# Nanobody variants against a bacterial phosphoesterase

Target, a bacterial phosphoesterase: MKRIGLLSDTHSYWDDRYALHFKDCDEIWHAGDVGDMSIIRRLLEVAPTVRAVAGNIDHGEVRRKCPEMMAFEVEGVRVLMTHIGGYPGKYSTGIKQLLRENGTRLMISGHSHILRVKYDHELELLHINPGAAGVHGWQQVRTLVRFTLDHGAPRDLEVIELSKNYTQR

Starting nanobody (numbered sequentially, not by an antibody scheme): EVQLVESGGGLVQPGGSLTLSCAASGSTSGIGAFAWYRQAPGKKRELVAGITKDGRILYMDSVKGRFTISRDNAKNSVYLQMNSLRAEDTAVYYCAAYVKSPKDGTYWGQGTLVTVSS

The two are predicted to dock like this:
Amino acid sequence: MKRIGLLSDTHSYWDDRYALHFKDCDEIWHAGDVGDMSIIRRLLEVAPTVRAVAGNIDHGEVRRKCPEMMAFEVEGVRVLMTHIGGYPGKYSTGIKQLLRENGTRLMISGHSHILRVKYDHELELLHINPGAAGVHGWQQVRTLVRFTLDHGAPRDLEVIELSKNYTQR
Amino acid sequence: EVQLVESGGGLVQPGGSLTLSCAASGSTSGIGAFAWYRQAPGKKRELVAGITKDGRILYMDSVKGRFTISRDNAKNSVYLQMNSLRAEDTAVYYCAAYVKSPKDGTYWGQGTLVTVSS
Repeated sequence: MKRIGLLSDTHSYWDDRYALHFKDCDEIWHAGDVGDMSIIRRLLEVAPTVRAVAGNIDHGEVRRKCPEMMAFEVEGVRVLMTHIGGYPGKYSTGIKQLLRENGTRLMISGHSHILRVKYDHELELLHINPGAAGVHGWQQVRTLVRFTLDHGAPRDLEVIELSKNYTQR
Repeated sequence: EVQLVESGGGLVQPGGSLTLSCAASGSTSGIGAFAWYRQAPGKKRELVAGITKDGRILYMDSVKGRFTISRDNAKNSVYLQMNSLRAEDTAVYYCAAYVKSPKDGTYWGQGTLVTVSS
């Protein structure tokens, strides 16, 4: 069993609530548009494993250290994570075939700043976009996602909305 | 129709390096991604690495850090640089092209043999 904290689109903004909500996670996954490598370094202080992809605004150290796409397996769940991947019914060019050939059961993307959880019945996989964790953009709600990977399946998915009336400590 | 021709396979010692090439010809404008696969004797064909049209790259864990996939859009070619080769990398390597239009499909090359042996 592995507890996963998932966020995206921080755009260089650190919020102490990332650490608060992810402190018991085994892994933290960042779906891109990190902004500043300090975000990743601070997440590594929270969990022993951090996986991150570079997004469309990322450059410099983030671009050099974070791949644009990752495939991996955790608790028997095959995962593909990429910042601009599309979604069920409208995948980016070539992504649908890579998802299929990788045997992907969990696809993670970001970019839209809009929380989305949708099952793709054709590819038999779950797609998650955690929404935006940062303050950049016009989205009305900032979000984090948590879930558990256990015996080949994700379970206990939780959406955490970050309220506007927060004072960092 | 897309035709794929692999080259660059051969015999190499453990720890050595080899570069595979795959040239695509025919109706190549519809190619959305290229991939390298391999098939060891008695095993099923498995994905090694992929690269999308916009340059995003995927590696399987077994080759990450050792293999590098790249493409040359002008030549409609994809490459696999294989470093730090191990005996378990011995396989026939296949190039694949994923086509979205006019319908989804996968085209395969005939394969090129890589043998890692002392």

All structures and outcomes below were computed, and none has been confirmed by experiment.

## Step 1: D54E

The binder's CDR2 swap D54E ranked worse than the starting design, which remained the parent, the best design so far. D54 had no consistent contact with the target, and the variant could not be placed with confidence. Glutamate keeps the charge and adds only a methylene, so the contacts do not explain the loss.

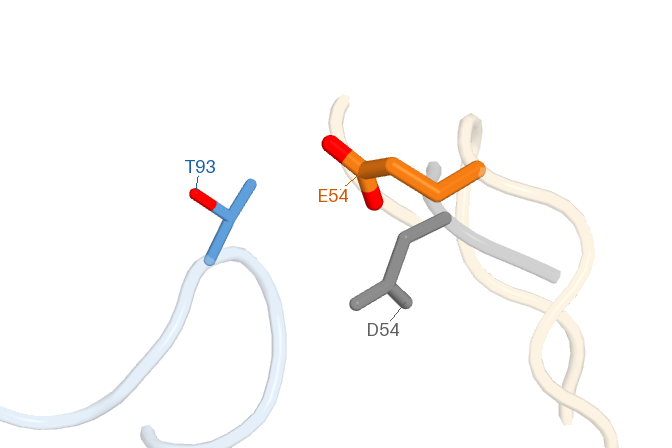
Binder swap D54E near target T93, with the old side chain gray, the new one orange and the target blue. Dashes in these pictures mark polar contacts in a single prediction; a bond that most other predictions lack is treated as absent in the text.

## Step 2: K100R

K100R, in CDR3, left predicted affinity essentially unchanged and was not kept. The lysine had only grazed target Y91, whereas arginine hydrogen-bonded to the backbone of target Y91 and S92. Those bonds may have repaid no more than the cost of desolvating and ordering a long side chain.

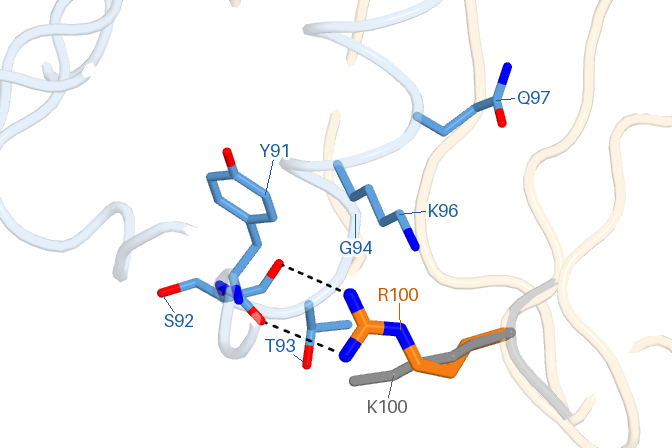
K100R beside target Y91, S92 and their neighbors.

## Step 3: R56N and L58K

Together, the CDR2 swaps R56N and L58K ranked far worse. Binder R56 had lain against target E68, M69 and I95 and hydrogen-bonded to T82 and the I84 backbone, while binder L58 covered target M69 and A71. No reliable binding mode emerged. Asparagine lacks arginine's reach and lysine brings charge to a nonpolar patch, so either could be responsible.

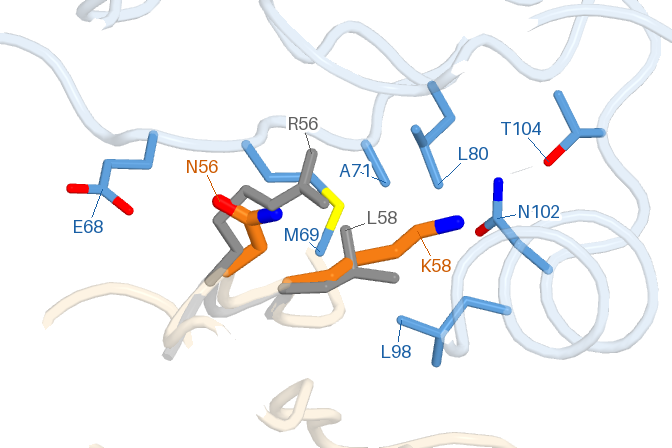
R56N and L58K laid onto the parent's pose, near target E68, M69, A71 and L80.

## Step 4: R56V and V99L

Predicted affinity fell sharply with R56V in CDR2 and V99L in CDR3. Binder V99 had only brushed target Q97, whereas a valine at binder position 56 cannot reproduce arginine's side-chain hydrogen bonds. That makes R56V the likelier cause, though the swaps were not separated and the variant's placement was uncertain.

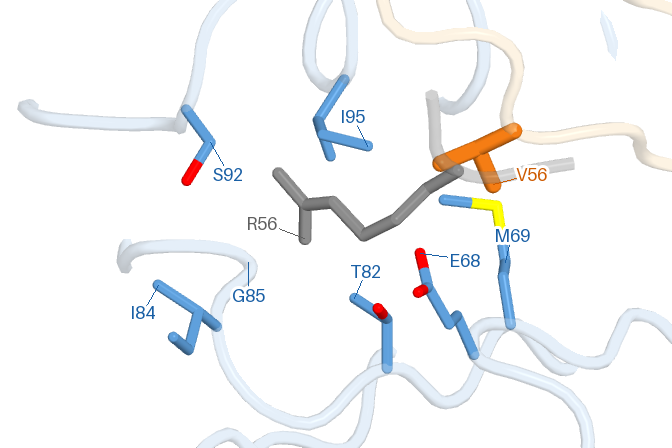
R56V among target E68, M69, T82, I84 and I95.

## Step 5: R56I

On its own, R56I was predicted to diminish binding. Isoleucine could in principle suit target M69 and I95, but it offers no polar group to T82 or the I84 backbone. The variant found no convincing fit, suggesting that hydrophobic bulk cannot replace the arginine.

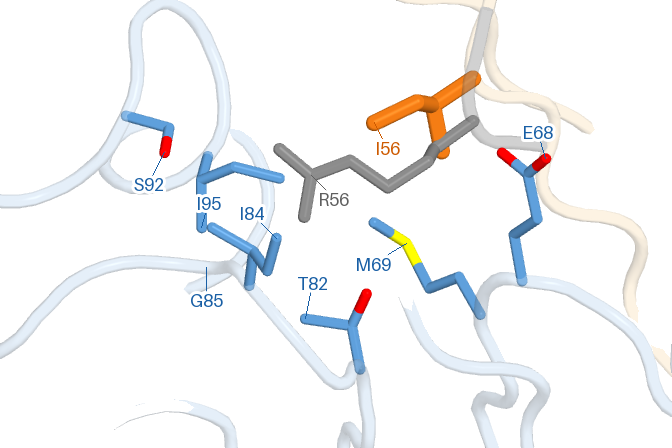
R56I with target M69, T82, I84 and I95.

## Step 6: D104A

The CDR3 swap D104A ranked worse. The aspartate had formed a salt bridge with target K96, which alanine's methyl group cannot do. Losing that charge pair is a plausible cause, although the new complex was too uncertain to interpret.

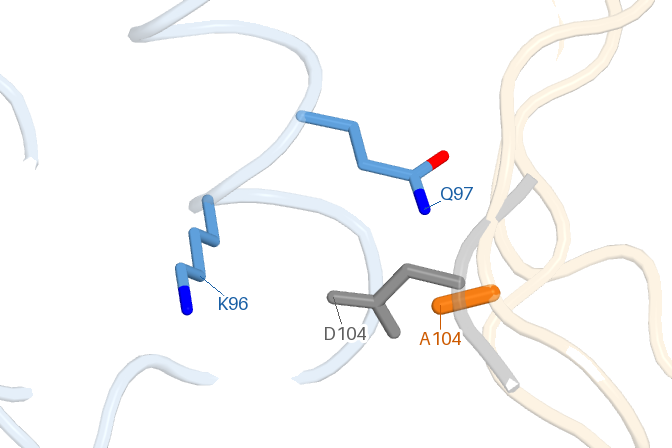
D104A near target K96 and Q97.

## Step 7: A33S and D104Q

Combining A33S in CDR1 with D104Q in CDR3 caused a large fall in predicted affinity. Binder A33 had made only glancing contact with target G94. Glutamine is polar but neutral, so it forfeits the salt bridge to target K96. Without a dependable structure or a separate test of either swap, the loss could not be apportioned.

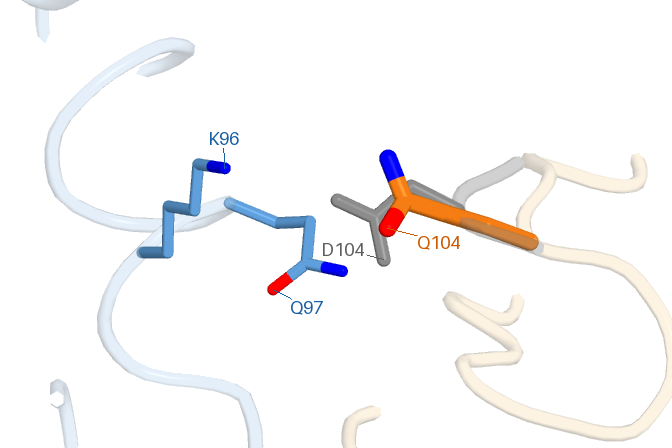
D104Q laid onto the parent's pose, beside target K96 and Q97.

## Step 8: R56I and K100P

Paired with K100P in CDR3, R56I ranked far worse than the parent. Arginine's bonds to target T82 and I84 were again forfeited, and the docking was unresolved. Because R56I alone had cost less, proline probably added harm, perhaps by constraining the loop, since binder K100 had scarcely met target Y91.

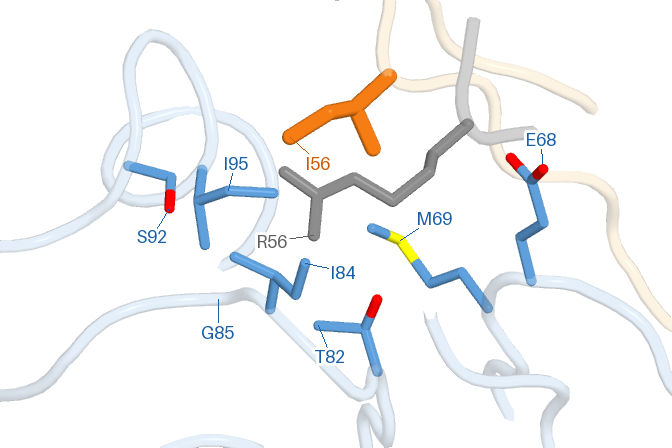
R56I surrounded by target E68, M69, T82, I84 and I95.

## Step 9: G32T

G32T, in CDR1, was predicted to boost binding, and this variant became the parent. Like the glycine, threonine only skimmed target T93 and G94, though it also reached Q97.

The clearer gains lay elsewhere. Binder R56 and D61 formed salt bridges with target E68 and R51, respectively, and the binder's V99 backbone hydrogen-bonded to target Q97. Replacing flexible glycine with a branched residue may have steadied CDR1 and helped seat the whole nanobody.

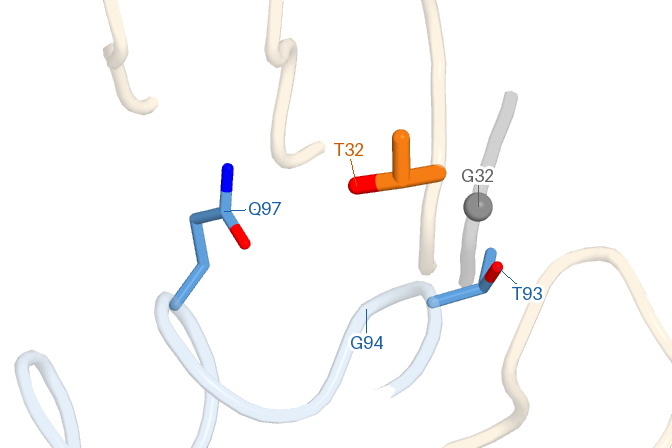
G32T beside target T93, G94 and Q97.

## Step 10: R56Q

On the new parent, R56Q ranked far worse. The arginine had packed against target E68 and M69, paired with E68's charge, and bonded to T82 and the I84 backbone. Glutamine can donate hydrogen bonds but is shorter and uncharged, and it yielded no trustworthy pose. Polarity alone appeared insufficient here.

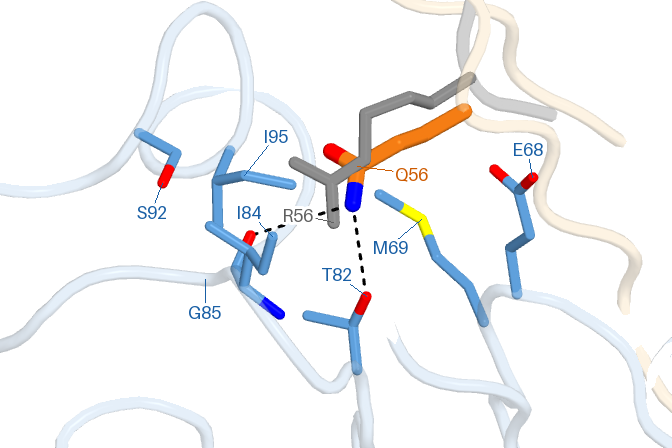
R56Q among target E68, M69, T82 and I84.

## Step 11: D104T

Predicted affinity fell with D104T in CDR3. Threonine gave up the salt bridge to target K96 for a faint touch on Q97, and binder R56 stopped packing against target E68. The swap also removed a negative charge near target E122, but any relief was apparently outweighed by these losses.

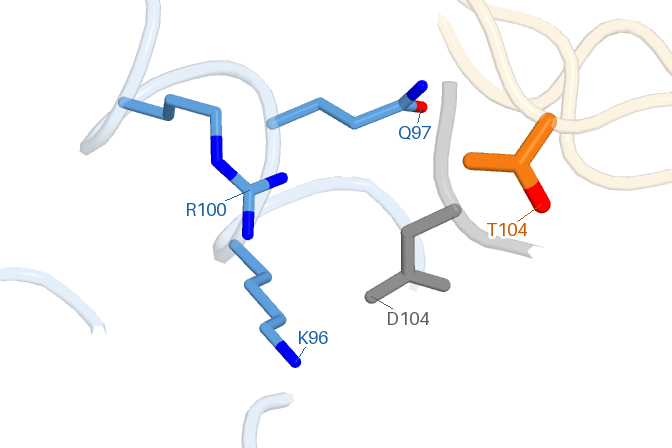
D104T near target K96, Q97 and R100.

## Step 12: T52H and I57M

The CDR2 pair T52H and I57M was predicted to diminish binding greatly. Binder T52 had lightly touched target T93, G94 and L98, and binder I57 had just reached target M69. A histidine ring might crowd the space that threonine occupied, but the variant's position was ambiguous and neither swap was tested alone.

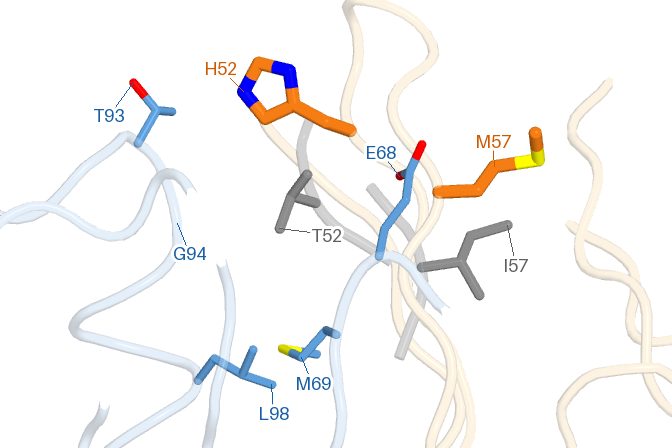
T52H and I57M with target E68, M69, T93, G94 and L98.

## Step 13: Y59A

Y59A, also in CDR2, ranked worse. The tyrosine had minimal contact with target A71, and the alanine variant could not be docked reliably. Direct contacts explain little here; the ring may instead have supported the binder's own structure.

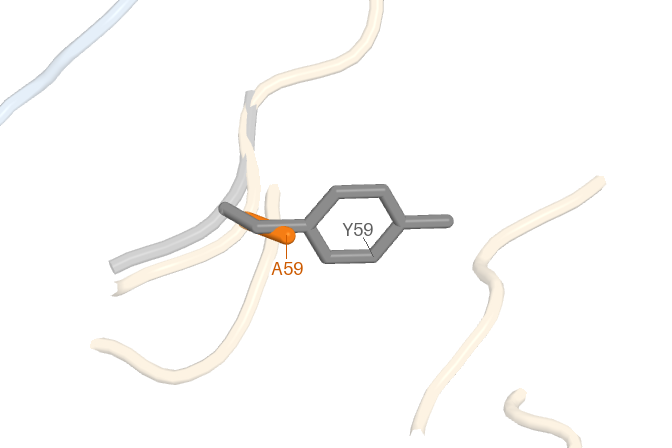
Y59A, with no target residue close enough to be drawn.

## Step 14: I57R

Predicted affinity rose with I57R in CDR2, which was carried forward alongside G32T. Where isoleucine had merely grazed target M69, the arginine's backbone hydrogen-bonded to target E68 and to the M69 backbone. Binder Y59 also paired its backbone with that of target M69, as neighboring strands do in a sheet.

In exchange, binder R56 lost its packing and salt bridge with target E68 and its bond to T82. The strand pairing seemingly outweighed this, perhaps encouraged by a new positive charge near acidic E68.

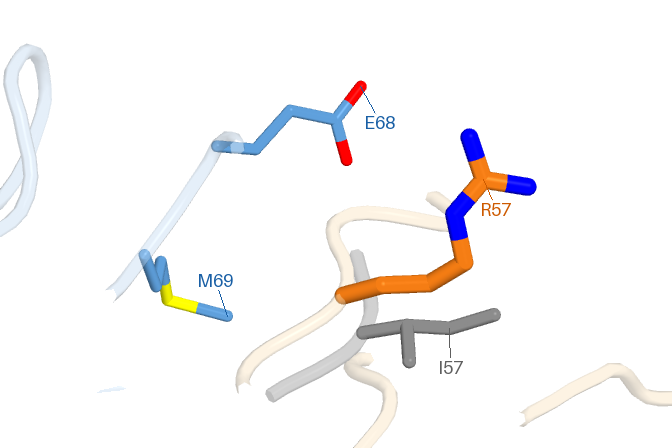
I57R beside target E68 and M69.

## Step 15: L58N

The neighboring swap L58N ranked far worse. Leucine had rested against target M69 and L80, both nonpolar strand residues, and no clear binding mode survived its replacement. Asparagine probably covers that patch poorly, and its amide is costly to bury without partners.

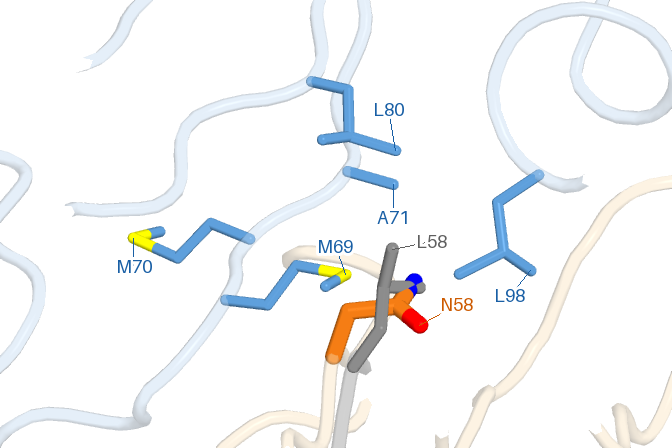
L58N among target M69, A71, L80 and L98.

## Step 16: R57T

With R57T in CDR2, predicted affinity fell steeply. Binder R57 had bonded to target E68 and M69 through its backbone, which threonine also possesses, yet the variant had no well-defined placement. The side chain therefore seemed to matter indirectly. Threonine and the earlier isoleucine are both neutral and beta-branched, so either charge or shape could explain arginine's advantage.

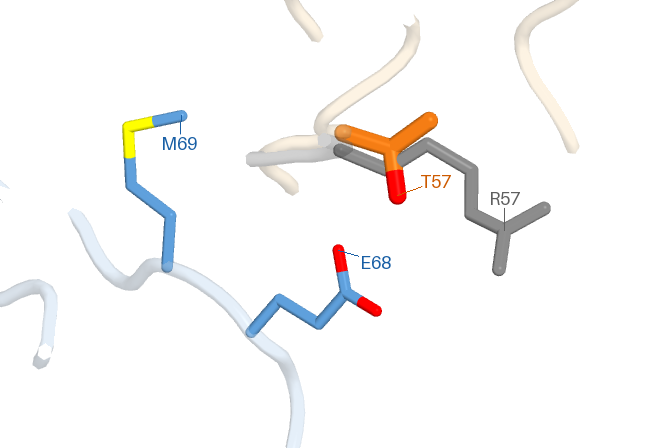
R57T near target E68 and M69.

## Step 17: Y98Q and G105E

The CDR3 swaps Y98Q and G105E together ranked far better, and both were kept. The tyrosine had leaned on target Q97, whereas glutamine packed against target Q97 and L98 and hydrogen-bonded to the backbone of target G94 and L98. Binder position 105 went from no lasting contact to light contact with target Q97 and R100.

The framework gained hydrogen bonds too: from binder R45's backbone to target R78, from its side chain to the target E101 backbone, and from binder L47's backbone to target N102. The slimmer glutamine may have let the target helix settle closer, but neither swap was isolated, so the credit belongs to the pair.

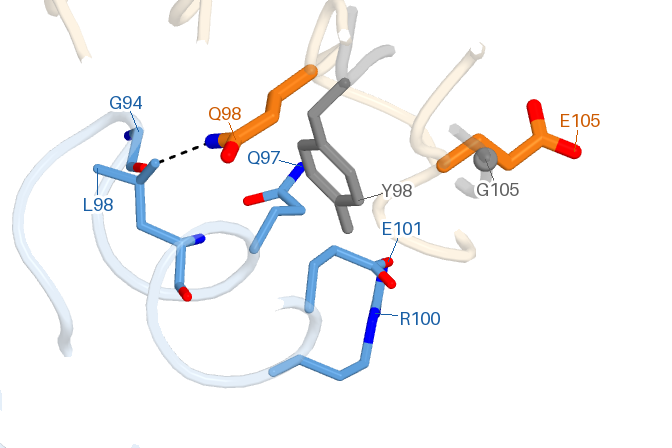
Y98Q and G105E with target G94, Q97, L98, R100 and E101.

## The best design and what the target wants

The best design carried G32T, I57R, Y98Q and G105E. It ranked far better than the start, and its interface was predicted with confidence.

Final sequence: EVQLVESGGGLVQPGGSLTLSCAASGSTSGITAFAWYRQAPGKKRELVAGITKDGRRLYMDSVKGRFTISRDNAKNSVYLQMNSLRAEDTAVYYCAAQVKSPKDETYWGQGTLVTVSS

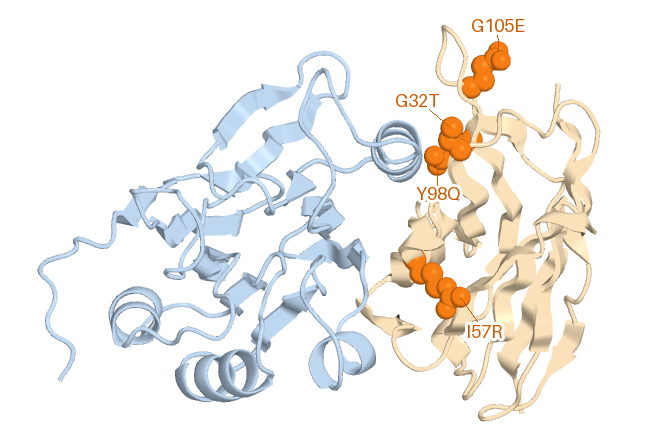
The final complex, with the target pale blue, the binder pale orange and the side chains that differ from the start as orange spheres.

Along the target's E68–A71 stretch, the predictions favor backbone pairing through binder positions 57, 59 and 61, with binder D61 also bridging to target R51. They favor arginine at binder 56 to reach target T82 and I84, arginine at binder 57, and a hydrophobic leucine at binder 58 against target M69 and L80. Tyrosine is preferred to alanine at binder 59.

Along the target's I95–N102 helix, they favor an acidic binder D104 opposite target K96, and binder Q98 and E105 taken together. The binder's Y37, R45, L47, T106 and W108 also line this helix, although none was varied. Nearby, threonine is preferred to glycine at binder 32, against target T93.

The predictions disfavor shorter, neutral residues at binder 56 or 57, polar ones at 58, and loss of the charge at 104. Proline at binder 100 and the T52H–I57M pair also warrant caution, though that evidence comes only from combined swaps.